Researcher: The target is a PqqD family protein from a Clostridiales bacterium, possibly one domain of it: MKIKNGFILSRVGDDMVAVATGELSGEFSNLIVLNSVGTFLWEKLSAEGGADAESLASAVLEEYEIDEKTARADISVFLDRLSAAGILEN
The starting binder is a nanobody, numbered sequentially along its chain: QVQLQESGGGLVQAGGSLRLSCAGSGRISDFLIMAWFRQAPGKEREFVSSINIRTGSTVYRDSVKGRFTIARDNAANAVYLQMNSLKPEDTAVYYCAAIRPGERRFYWGQGTQVTVSS

Folding the sequences together gives this model.
Amino acid sequence: MKIKNGFILSRVGDDMVAVATGELSGEFSNLIVLNSVGTFLWEKLSAEGGADAESLASAVLEEYEIDEKTARADISVFLDRLSAAGILEN
Amino acid sequence: QVQLQESGGGLVQAGGSLRLSCAGSGRISDFLIMAWFRQAPGKEREFVSSINIRTGSTVYRDSVKGRFTIARDNAANAVYLQMNSLKPEDTAVYYCAAIRPGERRFYWGQGTQVTVSS
């Protein structure tokens, strides 16, 4: 899974804001606000090669003090929302 | 060079209303998104609301949904934030921000103070 090319991230205080630019801006018109965990996941999904649910879970468990079941549930919800919005490819 | 100017801030009692305006040195139709952020004393700047200038699509912070309305007015060349049912926790400096198509940063206004007394 990978986030479509054409988003930029901009830090504003404690928030991170994603905005579609270029041709992608015709499909995604809203500003997207991310908390710290959402930013972490977004960056992994934007990286070359993207990420899958298992690699995201491993990264979150290494970076944050959170139990595995909660981490996997939160990742699943996040991925479902991005997928339903058409933001993910593959 | 983009310059944004906020106006309409002031002192209001809890439950009251204010309308903020943001105007630019150029035409707002040249922006992709215009937005409002706010910063309370001792806190970081936080998102409040945004509008896509071409589509009119809006986003709101959860704590302001149903109380605040962002709108564009192309004839007046401005974006507005109507703030109703104001609470003391809405007290902050409110900043207008905008991003142009193809650019990677926001332009910022200087801010307007909103103070909500109990």
């Amino acid at each position: 899974m990978k986030i479509k090319n054409g988003f930029i991230l901009s830090r504003v205080g404690d928030d991170m804001v994603a905005v579609a630019t270029g041709e992608l801006s015709g499909e995604f018109s809203n500003l997207i606000v991310l908390n710290s965990v959402g930013t972490f996941l977004w960056e992994k999904l934007s990286a070359e090669g993207g990420a899958d649910a298992e690699s995201l879970a491993s990264a979150v468990l290494e970076e944050y003090e959170i139990d595995e079941k909660t981490a996997r549930a939160d990742i699943s919800v996040f991925l479902d929302r991005l997928s339903a919005a058409g933001i993910l490819e593959n | 060079q983009v310059q944004l100017q906020e106006s309409g801030g002031g002192l209001v009692q809890a439950g009251g209303s204010l309308r903020l305006s943001c105007a630019g040195s150029g035409r707002i139709s040249d922006f992709l998104i215009m937005a409002w952020f706010r910063q309370a004393p001792g806190k970081e700047r936080e998102f409040v609301s945004s509008i896509n200038i071409r589509t009119g699509s809006t986003v709101y912070r959860d704590s302001v949904k149903g109380r605040f309305t962002i709108a564009r007015d192309n004839a007046a060349n401005a974006v507005y934030l109507q703030m109703n049912s104001l609470k003391p926790e809405d007290t902050a400096v409110y900043y207008c921000a905008a991003i142009r198509p193809g650019e990677r940063r926001f332009y910022w206004g200087q801010g307007t103070q909103v103070t909500v007394s109990s």
Which part of the target does it cover?

Modeller: Mostly a strand surface with apolar side chains, Ile8, Val12, Val17, Val19 and Val33, plus the more polar Ser10. Beside it lies a loop, Ser29, Asn30 and Leu31. In the starting design, the binder's Phe106 in CDR3 rests on the target's Ser10, Val17 and Leu31, while Asn52 and Ser57 in CDR2 hydrogen-bond to Ser29 and Asn30. The structures and the outcomes here are all computed; no binding measurement supports them.

Researcher: Take arginine in place of Ser50 in CDR2, together with tyrosine in place of Phe106 in CDR3. How does that variant compare with the starting design?

Modeller: It is a poorer predicted binder, so the starting design stays the best so far. Ser50 sits against the target's Leu31, and Phe106 against Ser10, Val17 and Leu31. Neither new side chain gets a reliable placement. A likely reason is that a large charged arginine suits apolar Leu31 badly, but the two edits can't be separated.

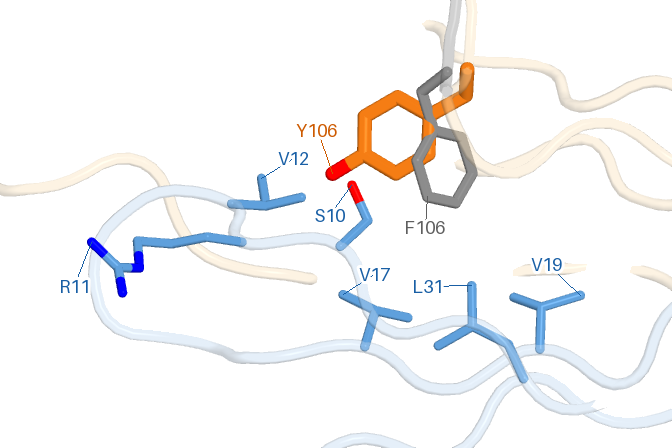
Tyrosine in place of Phe106, laid onto the earlier design's pose, with the old side chain gray, the new one orange and target residues including Ser10, Val17 and Leu31 blue. Only one of the repeated predictions is pictured each time, with dashes for its possible hydrogen bonds; some don't hold up in repeat predictions, and the text doesn't count them.

Researcher: Now aspartate in place of Asn52, with arginine in place of Phe106?

Modeller: Predicted affinity decreases, and the starting design remains the reference. Asn52 hydrogen-bonds to the backbone of the target's Ser29, and Phe106 has the contacts already described. The model can't place either replacement with confidence. Perhaps a charged arginine fits poorly among Val17 and Leu31, though aspartate may share the blame.

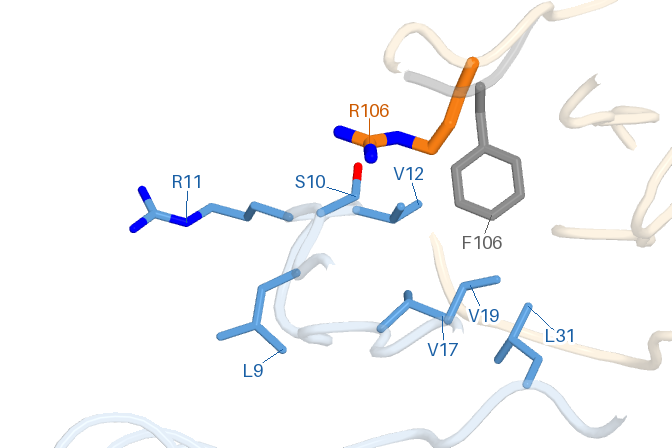
Arginine in place of Phe106, laid onto the earlier design's pose, near the target's Ser10, Val17 and Leu31.

Researcher: What about threonine in place of Ser57 in CDR2, with tryptophan in place of Phe106?

Modeller: Predicted affinity is about unchanged, so the starting design is kept. Thr57 hydrogen-bonds to the target's Ser29 where Ser57 bonded to Asn30. Trp106 hydrogen-bonds to Ser10 and still touches Leu31, but loses Val17. Tryptophan keeps an aromatic surface here, which may be why little changes.

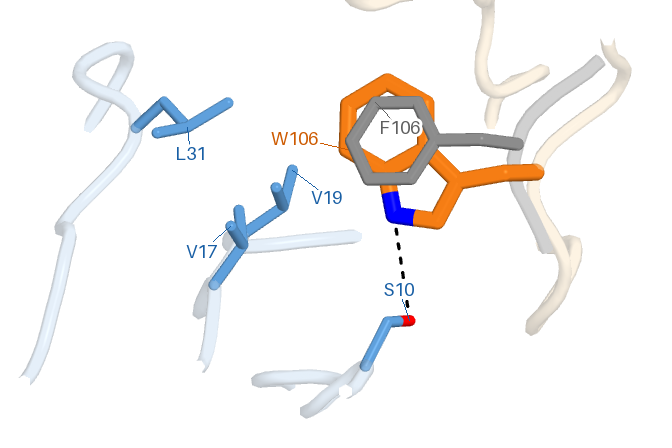
Tryptophan in place of Phe106, with the target's Ser10, Val17, Val19 and Leu31.

Researcher: Try tyrosine in place of Asn52, and threonine in place of Val59, also in CDR2.

Modeller: This variant is expected to enhance affinity by a large margin, and becomes the best design so far. Asn52 reached only Ser29. Tyr52 lies against the target's Val19, Ser25, Ser29 and Asn30, and its side chain hydrogen-bonds to the backbone of Ala20 and Asn30. Val59 touched Asn30; Thr59 instead hydrogen-bonds to the backbone of Leu31. Tyrosine probably helps by being both aromatic and polar, but the edits came together, so the gain belongs to the pair.

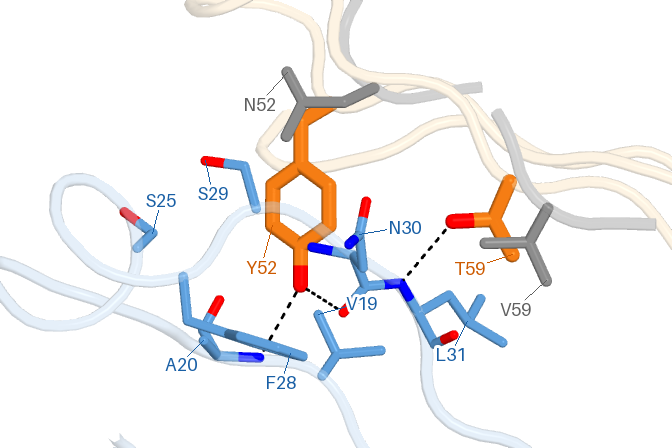
Tyrosine in place of Asn52 and threonine in place of Val59, with the target's Val19, Ala20, Ser29, Asn30 and Leu31.

Researcher: On that design, leucine in place of Tyr52, with tryptophan in place of Ile99 in CDR3?

Modeller: The modelled interaction gets much weaker, and the Tyr52 design stays in front. Tyr52 has the broad contacts just described, and Ile99 rests on the target's Ile8 and Val19. Neither replacement is placed reliably. Leucine is apolar but can't hydrogen-bond through its side chain, which may matter; the tryptophan's share is unknown.

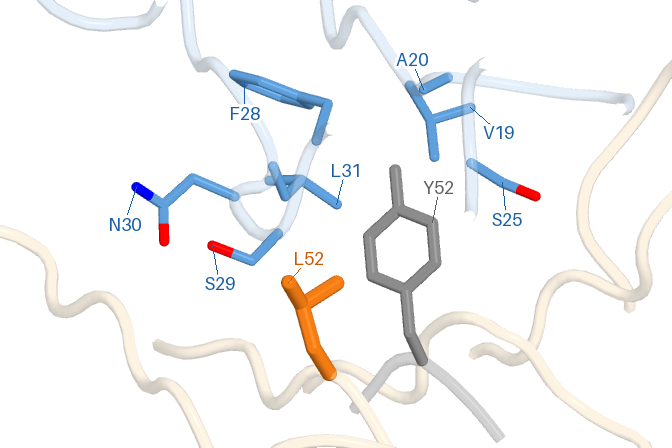
Leucine in place of Tyr52, with the target's Val19, Ala20, Ser25, Ser29 and Asn30.

Researcher: And serine in place of Leu32 in CDR1, with asparagine in place of Ser57?

Modeller: By the model, it is far less likely to bind, and the best design so far doesn't change. Leu32 covers the target's Val19 and Thr21, while Ser57 hydrogen-bonds to Ser29 and Asn30. Both contacts become uncertain. Small, polar serine would offer Val19 less apolar surface, one possible cause, but asparagine could equally be at fault.

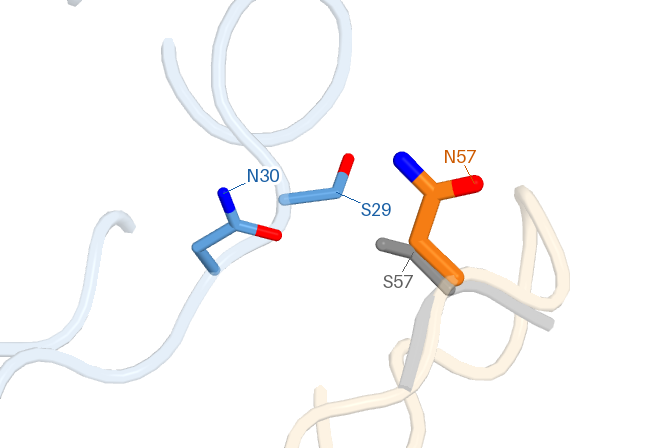
Asparagine in place of Ser57, with the target's Ser29 and Asn30.

Researcher: A single edit next: valine in place of Ile99?

Modeller: That is a poorer predicted binder, and isoleucine stays. Ile99 touches both Ile8 and Val19 of the target; Val99 keeps only Ile8. The binder's Phe106 also loses its contact with Val12. Valine is smaller, so it probably fills this apolar spot less well.

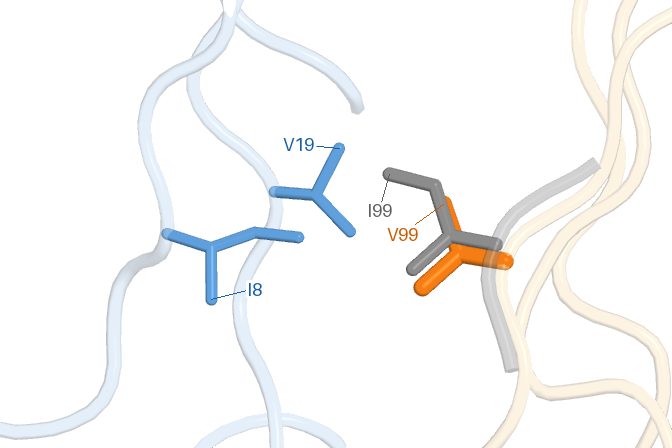
Valine in place of Ile99, with the target's Ile8 and Val19.

Researcher: Glutamine in place of Leu32, with arginine in place of Tyr52?

Modeller: This variant is expected to reduce affinity greatly, so it is not carried forward. Leu32's contacts with Val19 and Thr21, and Tyr52's with the strand and loop, both lose their confident modelling. Each edit swaps apolar or aromatic surface for a more polar group, a plausible cause, but this pair can't say which matters more.

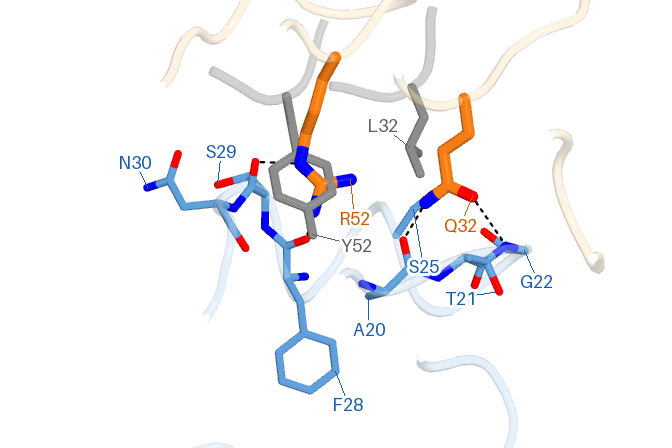
Arginine in place of Tyr52 and glutamine in place of Leu32, with the target's Ala20, Thr21, Ser29 and Asn30.

Researcher: Then arginine in place of Tyr52 alone?

Modeller: Predicted affinity again drops sharply, and Tyr52 is retained. With no other edit present, the loss belongs to this position. Arginine is not placed reliably against Val19, Ser25, Ser29 and Asn30. It can hydrogen-bond, but it is charged and lacks an aromatic ring, which may explain the poor fit.

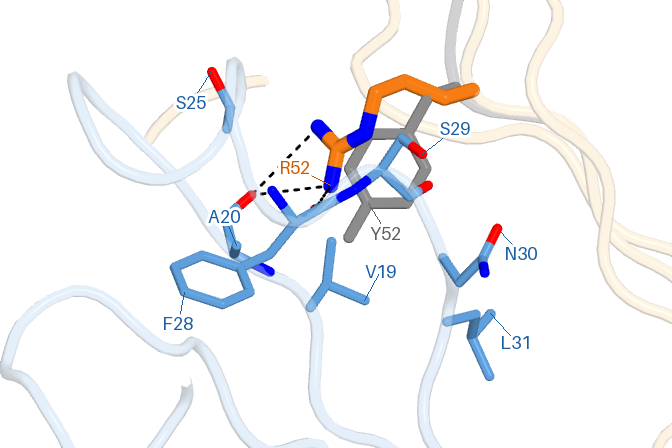
Arginine in place of Tyr52, with the target's Val19, Ala20, Ser25, Ser29 and Asn30.

Researcher: Leucine in place of Gly56 in CDR2, with serine in place of Arg105 in CDR3?

Modeller: It is a better predicted binder, and becomes the best design so far. The contacts don't explain why: position 56 has no lasting contact with the target before or after, and position 105 only grazes Ser10 in both designs. The improvement stays with the pair.

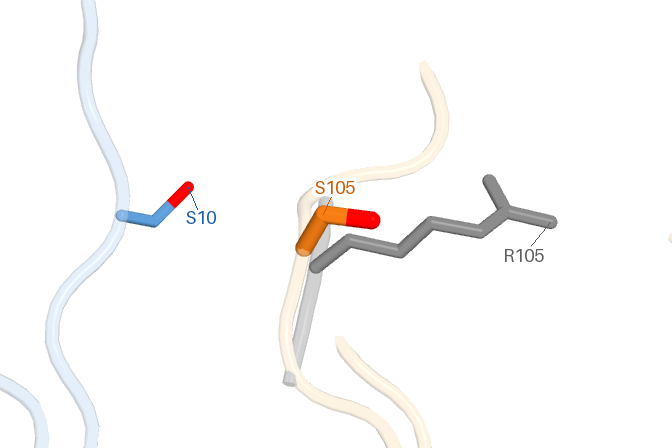
Serine in place of Arg105, with the target's Ser10.

Researcher: On this new best, tyrosine in place of Leu32, with methionine in place of Tyr52?

Modeller: It is much less likely to bind, by the model, and is dropped. Leu32 touches the target's Thr21 here, and Tyr52 still reaches Val19, Ser29 and Asn30. Neither new residue gets a dependable position. Methionine lacks tyrosine's ring and hydroxyl, a probable handicap, though Tyr32 may contribute.

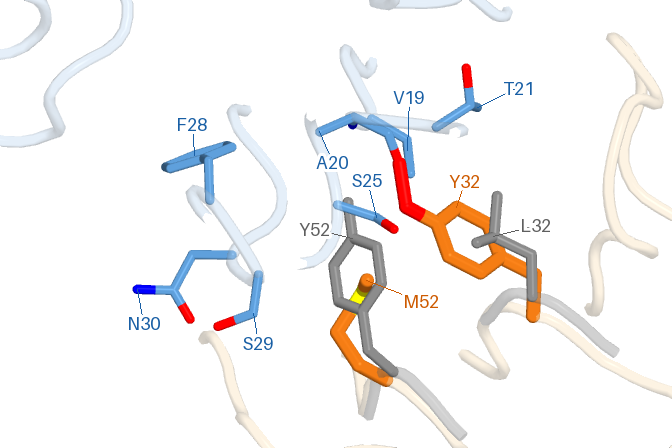
Methionine in place of Tyr52 and tyrosine in place of Leu32, with the target's Val19, Ala20, Thr21, Ser29 and Asn30.

Researcher: Glycine in place of Ser57, on its own?

Modeller: Predicted affinity increases, and this variant is the best design so far. That is surprising from the contacts: Ser57 hydrogen-bonds to the target's Ser29 and Asn30, whereas Gly57 only brushes Ser29. The contacts don't account for the gain; they only suggest that those hydrogen bonds are dispensable.

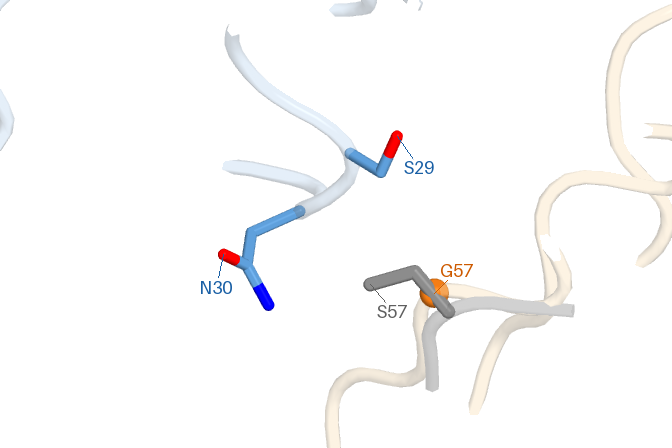
Glycine in place of Ser57, with the target's Ser29 and Asn30.

Researcher: Histidine in place of Ile33 in CDR1, with glutamate in place of Tyr52?

Modeller: The modelled interaction is far weaker, so the Gly57 design holds its place. Ile33 sits on the target's Val19 and Leu31, and Tyr52 on Val19, Ala20 and the loop. Confidence in both contacts is lost. Putting a more polar side chain and a charged one against apolar residues may be the trouble, but the shares are unknown.

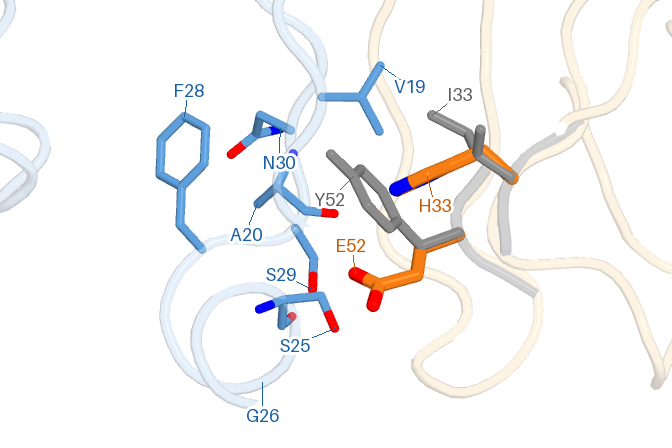
Glutamate in place of Tyr52 and histidine in place of Ile33, laid onto the earlier design's pose, with the target's Val19, Ala20, Ser29 and Asn30.

Researcher: Lysine in place of Thr55 in CDR2?

Modeller: A large fall in predicted affinity, and threonine stays. Thr55 hydrogen-bonds to the target's Ser29, and Lys55 has no trustworthy placement there. This is a single edit, so the loss is its own. Lysine's length and charge probably suit the spot less than compact, neutral threonine.

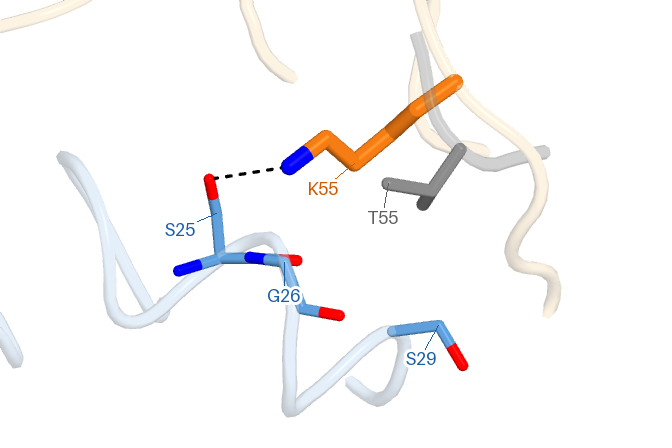
Lysine in place of Thr55, with the target's Ser25, Gly26 and Ser29.

Researcher: Isoleucine in place of Gly57, with proline in place of Thr59?

Modeller: This is a far poorer predicted binder, and the best design so far stands. Gly57 barely meets Ser29, but Thr59 hydrogen-bonds to the target's Asn30 and to the backbone of Leu31. Proline's side chain can't hydrogen-bond, which may explain part of the loss; bulkier Ile57 may add to it.

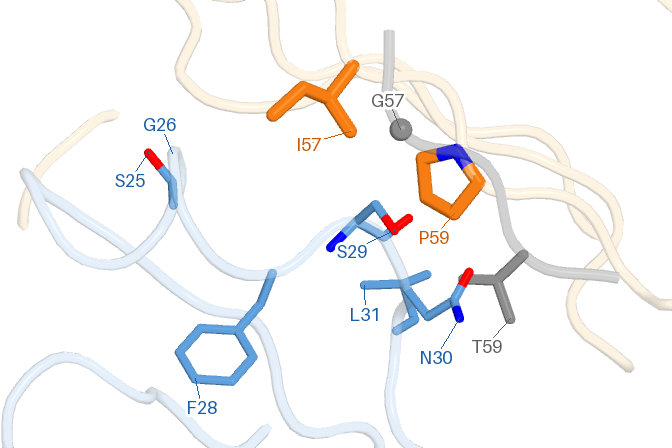
Proline in place of Thr59 and isoleucine in place of Gly57, with the target's Ser29, Asn30 and Leu31.

Researcher: Proline in place of Tyr52, with leucine in place of Phe106?

Modeller: Affinity is expected to be much reduced, and neither edit is kept. Tyr52 has its contacts across strand and loop, and Phe106 rests on the target's Ser10, Val12 and Val17. Neither replacement is confidently placed. Both edits remove an aromatic ring, a likely weakness, but the pair doesn't divide the loss.

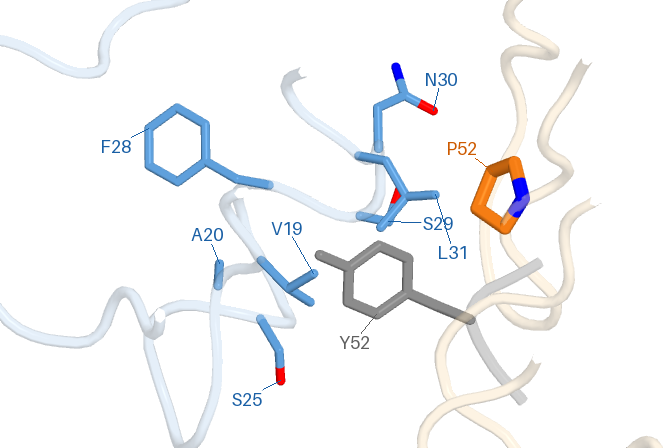
Proline in place of Tyr52, with the target's Val19, Ala20, Ser25, Ser29 and Asn30.

Researcher: Which design ends up best, and what does this target want from a binder?

Modeller: The best overall is the variant with Gly57. It also carries Tyr52, Leu56, Thr59 and Ser105, and is a far better predicted binder than the starting design: QVQLQESGGGLVQAGGSLRLSCAGSGRISDFLIMAWFRQAPGKEREFVSSIYIRTLGTTYRDSVKGRFTIARDNAANAVYLQMNSLKPEDTAVYYCAAIRPGERSFYWGQGTQVTVSS

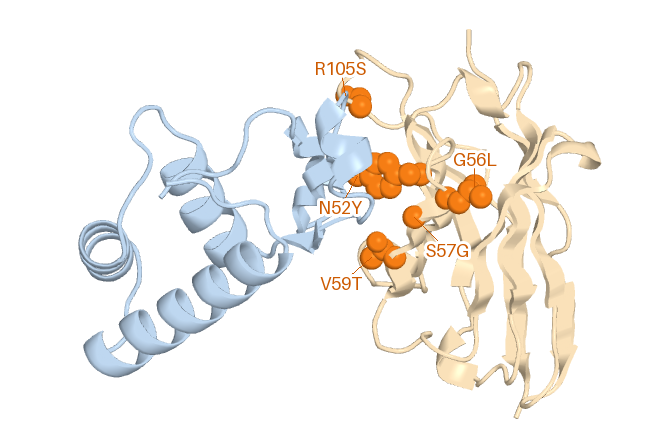
The whole final complex, target pale blue and binder pale orange, with the side chains that differ from the start as orange spheres.

Modeller: The predictions favor tyrosine at position 52 above all. It spans Val19, Ala20, Ser25, Ser29 and Asn30 of the target, and every replacement tried is much worse by the model, though only arginine was tested alone. Position 59 appears to want a small side chain that can hydrogen-bond near Asn30 and Leu31, a tentative lesson because both edits there came with others.

Around the strands, apolar side chains are favored. Isoleucine at 99 is predicted to beat the smaller valine. Leu32 and Ile33 cover Val19, and their replacements appear only in much weaker variants, always beside a second edit. Position 106 seems to want an aromatic side chain: tryptophan comes out level with phenylalanine, while tyrosine, arginine and leucine appear only in poorer pairs.

Near the Ser29 loop, keep threonine at 55 and avoid lysine. At 57, glycine is favored, and a lost hydrogen bond there need not cost predicted affinity. The main things to avoid are charge at 52 or 55 and the loss of Tyr52's ring. The gain from Leu56 with Ser105 remains unexplained, so it is weak ground for a general rule.